The starting design is a nanobody that lies against a mostly helical patch of a glyoxalase from a Flavobacteriia bacterium, touching it with CDR2, CDR3 and several framework residues. All structures and changes in binding here come from a computer model that rates predicted interfaces, not from measurement.

Target sequence: MRKEDKLLGLREEILTKKSEQTPIEQFQNSTIRPILKYQHSILIVFFSSNVHVQYIVSANFSSLKKQNQLKLFVSKQLAFRAQLLGIVTGLFTDAEFEFYLSEKVNLDKRIANMILERFYSTLV

Starting nanobody: QVQLQESGGGLVQAGGSLRLSCAASGSVSSDSVMGWYRQAPGKQREFVAISYRSITVYAGSVKGRFTISRDNAKNTVYLQMNSLEPEDTAVYYCNVLTEDGGYWGQGTQVTVSA

Backbone model:
Amino acid sequence: MRKEDKLLGLREEILTKKSEQTPIEQFQNSTIRPILKYQHSILIVFFSSNVHVQYIVSANFSSLKKQNQLKLFVSKQLAFRAQLLGIVTGLFTDAEFEFYLSEKVNLDKRIANMILERFYSTLV
Amino acid sequence: QVQLQESGGGLVQAGGSLRLSCAASGSVSSDSVMGWYRQAPGKQREFVAISYRSITVYAGSVKGRFTISRDNAKNTVYLQMNSLEPEDTAVYYCNVLTEDGGYWGQGTQVTVSA
């Protein structure tokens, strides 16, 4: 069994409508979203094990303020951010990783935001 | 609003055991993260153990000696602490993360004498 087949076999296939999508939107829907679903529990636990994340979500802040503080934390804490991205990008096939590198600046931002949104919807 | 009630702390000699309990009440979702943290005098609060869905995670310093468990029907999380060492002396805090945010208990003191 090829490495690609093993990696794709970990994911639940998400059926999307055949519609006009940019290459980044297509990658988001066909690759990133299935990986985020697969990695959901690890992402939640990774966030939750960080004491600064705990201080933010436990503070007497509005939900919006907690979200803004978490976004700032992930943007400023480069090692933490890199680990979050790695949880997702480590499951890319060779072809997916090649595309990722060609659009890295945009895709890093998008993946980080999608991870944050998943955390917000689960715990904030 | 979630309320947390911790119990089970106390004094114990090195090598001994304690079992901490934390009951959560109020609006606790079924997809909550439950865990234990601790804070020793003069140190920052540190992660001890987390339970979420099928995943349990332990700090390296307690792995093999401490066991987290939870009873979702009672919204209660436990920490079985075996082979206690003086370095385990701390205030232990229960923590619950829900979709409404995070909540801390008041803490329970664990003191391990040599």

Residues are numbered sequentially along each chain, not by an antibody scheme. In CDR2, Ile50, Tyr52, Ile55 and Val57 cover the target helix between His40 and Ser49. In CDR3, Asn95, Leu97 and Gly102 reach target Gln54, Val57 and Leu123, while framework Tyr37, Phe47 and Trp104 add contacts alongside. Each candidate makes one change to the template, the best design so far, and is compared with it.

What happens with I55M, in CDR2, where isoleucine rests on target Ser41 and Val45? The candidate is a poorer predicted binder. The model cannot place it with confidence, so there are no new contacts to explain why.

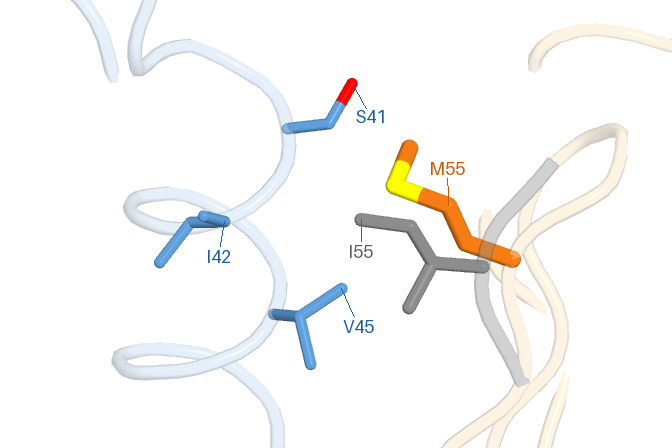
I55M overlaid on the earlier pose near target Ser41, Ile42 and Val45, with the old side chain gray, the new one orange and target residues blue. Only one of the repeated predictions is pictured each time, with dashes for its possible hydrogen bonds; the text counts only contacts that most of the models share.

How does I50L fare, given that this CDR2 isoleucine lies against target Ser48 and Ser49? The modelled interface improves, and the candidate becomes the template. Leucine keeps both contacts and adds target Val45, while the binder's Val33 now meets Ser48. Moving the branch one carbon outward probably fits the same nonpolar bulk more closely to the helix.

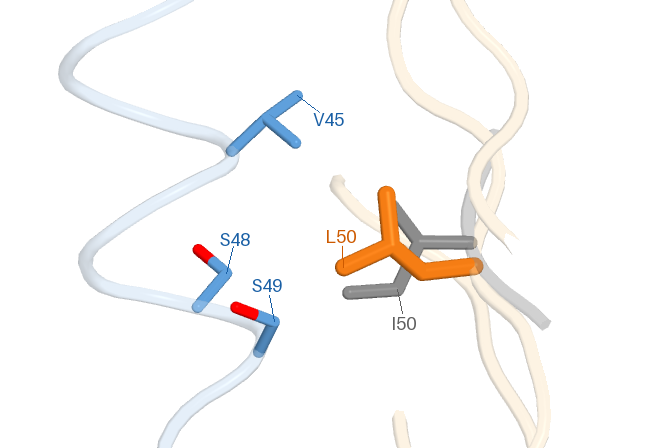
I50L with target Val45, Ser48 and Ser49.

Can serine, through L50S, stand in for the leucine covering target Val45, Ser48 and Ser49? This candidate is far inferior by the score. No reliable pose emerges. A small, polar side chain likely leaves that stretch of helix uncovered.

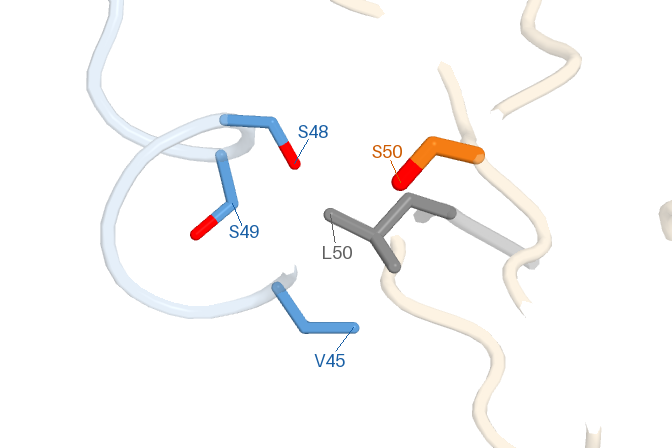
L50S with target Val45, Ser48 and Ser49.

What does Y52H do to the CDR2 site where tyrosine hydrogen-bonds to target His40 and presses on Ser41, Ile44 and Val45? It underperforms badly in silico, and its placement is uncertain. Histidine is shorter and more polar, so it may neither reach His40 nor cover the nonpolar residues as well.

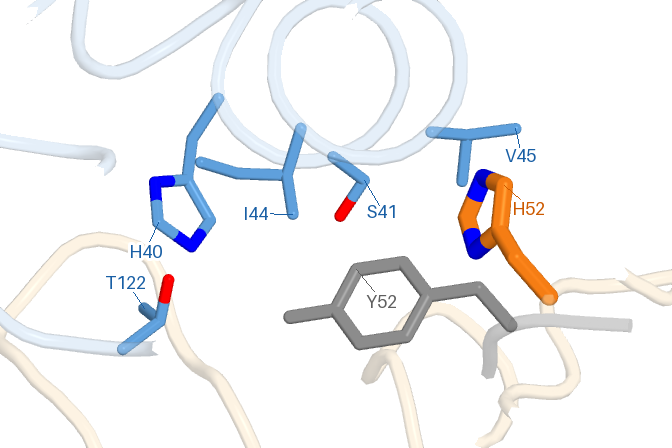
Y52H with target His40, Ser41, Ile44 and Val45.

In CDR3, Leu97 touches target Ser48, Gln54 and Leu123, so what follows from L97R? The modelled interface deteriorates sharply, leaving no trustworthy pose. Arginine brings a long, charged side chain to a partly nonpolar site, where it probably finds no partner to repay the loss of surrounding water.

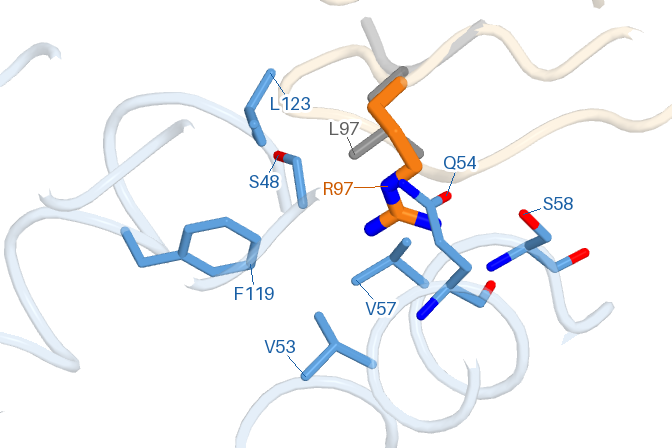
L97R overlaid on the earlier pose, with target Ser48, Gln54, Phe119 and Leu123.

What if L50Y sets an aromatic ring where leucine meets target Val45, Ser48 and Ser49? The result is a much poorer predicted binder that the model cannot dock convincingly. The ring may be too bulky. Taken with the serine result, this suggests a space sized for a medium aliphatic side chain.

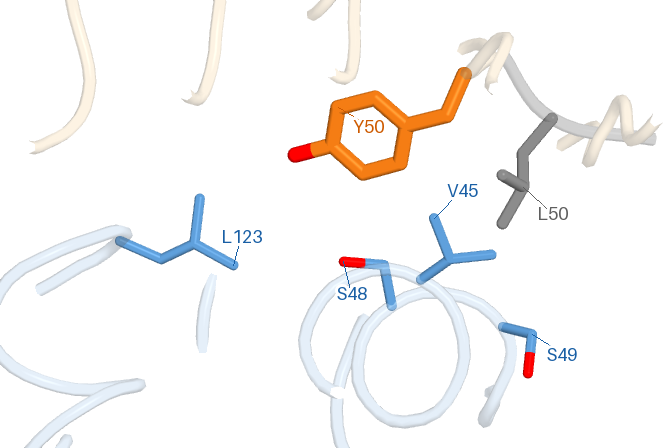
L50Y with target Val45, Ser48, Ser49 and Leu123.

Gly102 in CDR3 hydrogen-bonds through its backbone to the backbone of target Val57 and to Ser58, so how does G102Q compare? It is greatly inferior by the score, with no settled pose. Glycine allows close approach and unusual backbone angles, and a side chain could interfere with either.

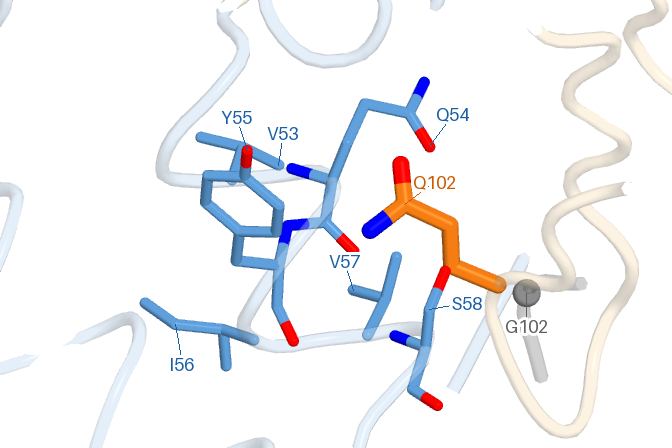
G102Q overlaid on the earlier pose, with target Gln54, Val57 and Ser58.

What comes of R53Y, replacing a CDR2 arginine that hydrogen-bonds to target Ser41 in the template? The candidate underperforms heavily in silico and finds no dependable position. Tyrosine can form hydrogen bonds too, but its rigid ring may not deliver one where the flexible arginine does.

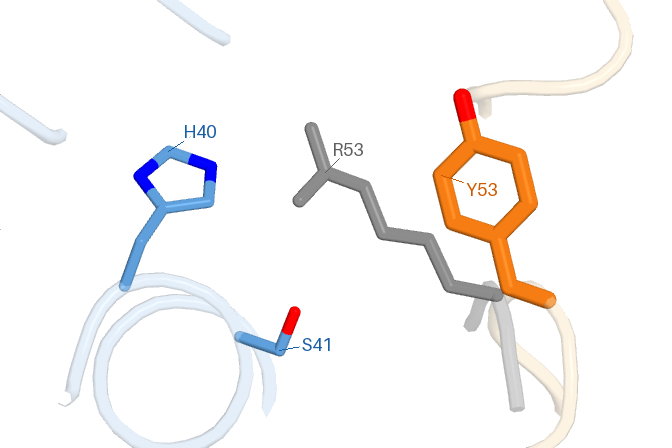
R53Y overlaid on the earlier pose, with target His40 and Ser41.

Does Y103H matter, when this CDR3 tyrosine only grazes target Ser58? The modelled interface deteriorates. Histidine makes no lasting contact, the binder's Val33 and Leu97 lose target Ser48, and its Trp104 loses target Gln54. These scattered losses suggest that tyrosine helps position its neighbours.

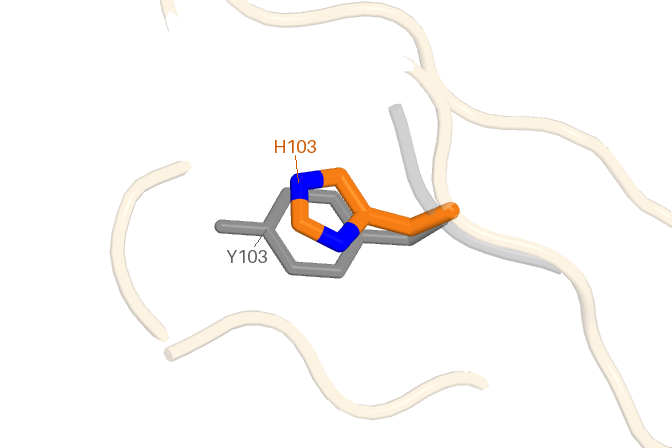
Y103H with the old binder overlaid on the new pose and no target residue near enough to draw.

How does G102D behave in place of the glycine whose backbone bonds to target Val57 and Ser58? It makes a far poorer predicted binder, and the pose is unresolved. Aspartate is shorter than glutamine, but probably still crowds the backbone pairing, and it adds a charge.

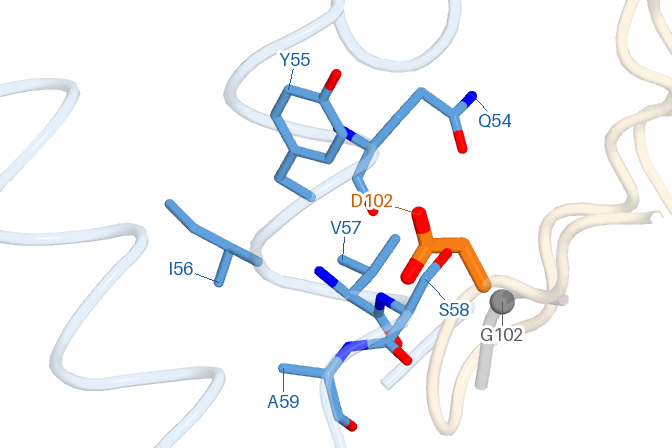
G102D overlaid on the earlier pose, with target Gln54, Val57 and Ser58.

What about Y52W, which enlarges the ring that bonds to target His40 and covers Ser41, Ile44 and Val45? The candidate is inferior by the score. It adopts a different pose, with tryptophan on target Ser41, Ile42 and Val45. The His40 bond and Ile44 contact are gone, suggesting that extra ring area cannot replace tyrosine's shape and hydroxyl.

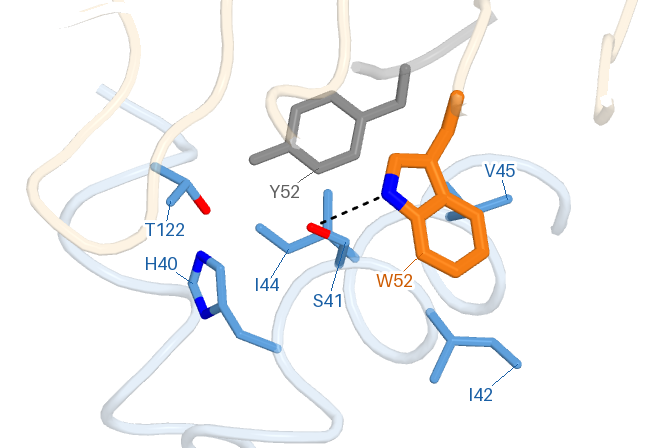
Y52W with target His40, Ser41, Ile42, Ile44 and Val45.

Asn95 in CDR3 hydrogen-bonds to target Gln54, so what is the effect of N95S? The candidate performs about equally in silico, and the template stays. Serine holds no consistent contact with the target, which implies that this hydrogen bond contributes little.

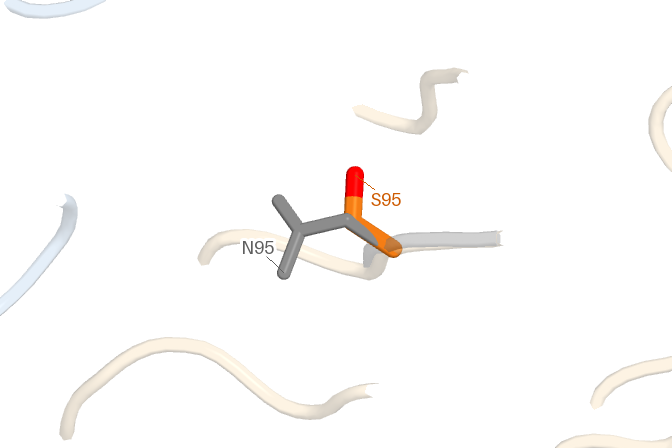
N95S with the old binder overlaid on the new pose and no target residue near enough to draw.

Where does R53F lead, exchanging the arginine bonded to target Ser41 for phenylalanine? The modelled interface deteriorates severely, and no credible pose is found. Phenylalanine cannot donate that bond. Since tyrosine fares similarly, arginine's reach or charge may matter here.

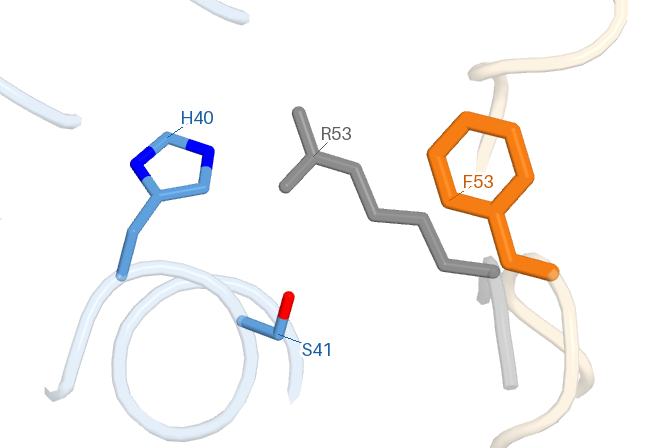
R53F overlaid on the earlier pose, with target His40 and Ser41.

What does E99T bring to CDR3, where glutamate merely brushes target Thr122, Leu123 and Val124? This is a better predicted binder and becomes the template. Threonine touches the same residues just as lightly, but the binder's Leu97 gains target Phe119 while leaving Ser48 and Gln54. A shorter, uncharged neighbour may let that leucine settle into more nonpolar surroundings.

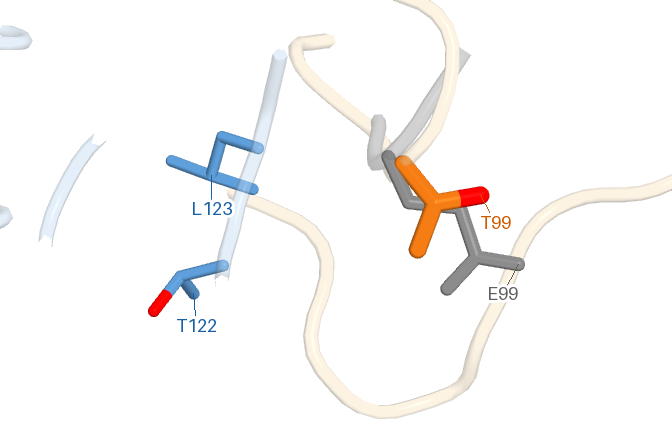
E99T with target Thr122 and Leu123.

How does Y52W play out on this template, where tyrosine bonds to and leans on target His40 and also contacts Ser41, Ile44 and Val45? It underperforms by a wide margin in silico. The pose again differs, with tryptophan on target Ser41, Ile42 and Val45. Losing His40 and Ile44 remains the likely cost.

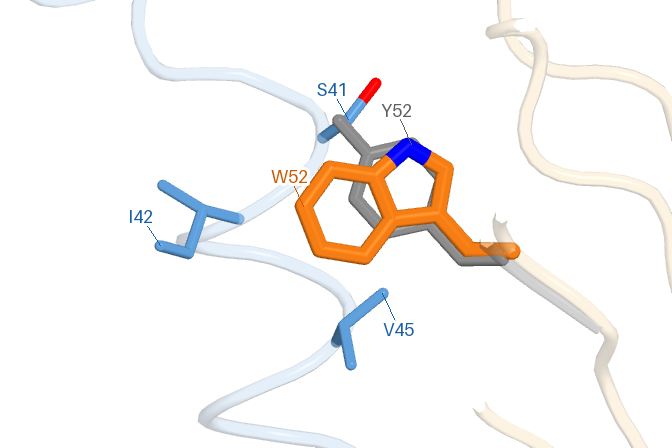
Y52W with the old binder overlaid on the new pose, showing target Ser41, Ile42 and Val45.

And G102N, at the glycine whose backbone links to target Val57 and Ser58? The candidate is far inferior by the score and lacks a well-defined pose. Asparagine is neutral and often tolerates glycine-like backbone angles, so the trouble common to these substitutions is probably the presence of a side chain.

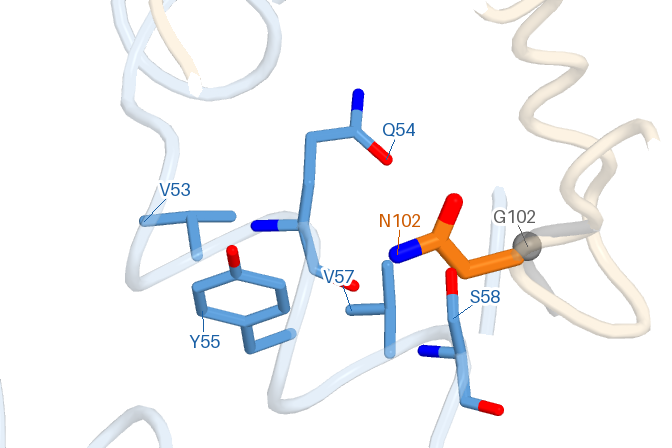
G102N overlaid on the earlier pose, with target Gln54, Val57 and Ser58.

What does I55M do on the current template, with isoleucine still against target Ser41 and Val45? It outperforms the template in silico and takes its place. Methionine keeps both contacts and extends to target Ile42, while the binder's framework Arg45 meets target Tyr55. Its longer, flexible chain seems to help only in the right setting, because the same change lost ground on the starting design. Whether I50L, E99T or both made the difference is not established.

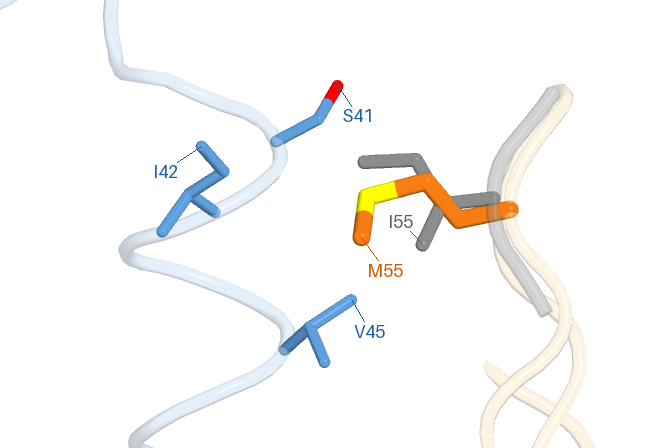
I55M with target Ser41, Ile42 and Val45.

How does Y103V turn out, replacing the tyrosine that skims target Ser58? It is a much poorer predicted binder. Valine skims Ser58 too, but the binder's Arg45, Asn95 and Leu97 lose packing against target Tyr55, Gln54 and Val57, respectively. As with histidine, the losses lie elsewhere, consistent with tyrosine supporting the loop's shape.

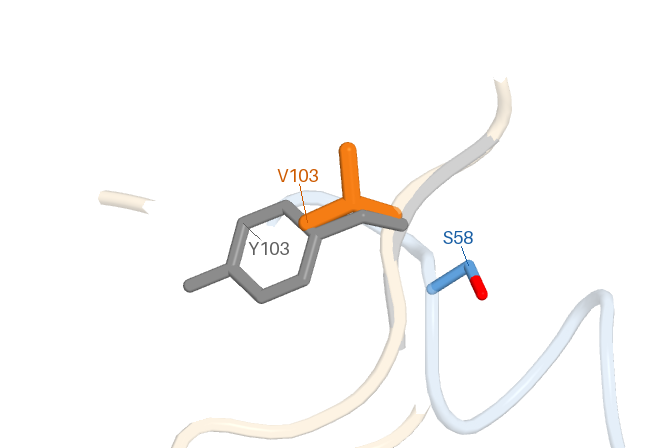
Y103V with target Ser58.

Can leucine, through Y52L, serve where tyrosine bonds to target His40 and lies across Ser41, Ile44 and Val45? The modelled interface deteriorates greatly, and the pose cannot be pinned down. Leucine has neither ring nor hydroxyl. Together with histidine and tryptophan, it points to a site that needs tyrosine's particular reach and polar tip.

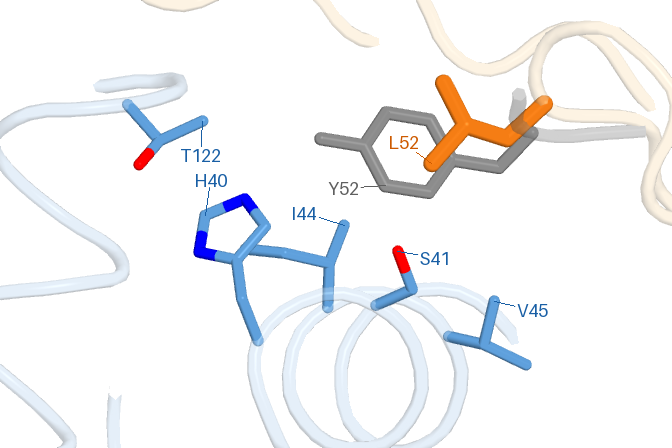
Y52L overlaid on the earlier pose, with target His40, Ser41, Ile44 and Val45.

The best design carries I50L, E99T and I55M. It is a far better predicted binder than the starting nanobody, although the model has only moderate confidence in its interface.

Final nanobody: QVQLQESGGGLVQAGGSLRLSCAASGSVSSDSVMGWYRQAPGKQREFVALSYRSMTVYAGSVKGRFTISRDNAKNTVYLQMNSLEPEDTAVYYCNVLTTDGGYWGQGTQVTVSA

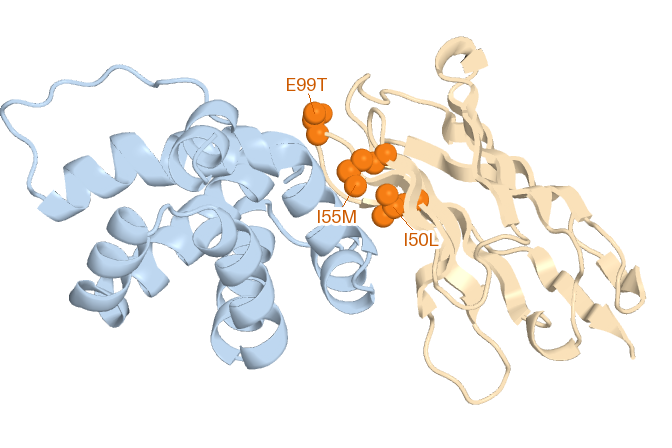
The whole final complex, with the target pale blue, the binder pale orange and side chains that differ from the start as orange spheres.

For this target, the predictions favor closely fitted nonpolar cover over the helix around Val45, with hydrogen bonds at one end. On the binder, that means leucine at 50, tyrosine at 52 to reach target His40, and arginine at 53, seen bonding to target Ser41. Methionine at 55 adds target Ile42, but is favored only with the other two changes in place.

In CDR3, the predictions favor leucine at 97 against target Val57, Phe119 and Leu123, threonine over glutamate at 99, glycine at 102 for backbone pairing with target Val57, and tyrosine at 103 despite its faint direct contact. Position 95 accepts asparagine or serine. Framework Tyr37, Arg45, Phe47 and Trp104 contact the target between Ser48 and Ser58, though no candidate tests them. The changes to avoid, by these predictions, are a tiny or bulky residue at binder position 50, an aromatic ring at 53, a positive charge at 97, a side chain at 102, and replacing Tyr52 or Tyr103.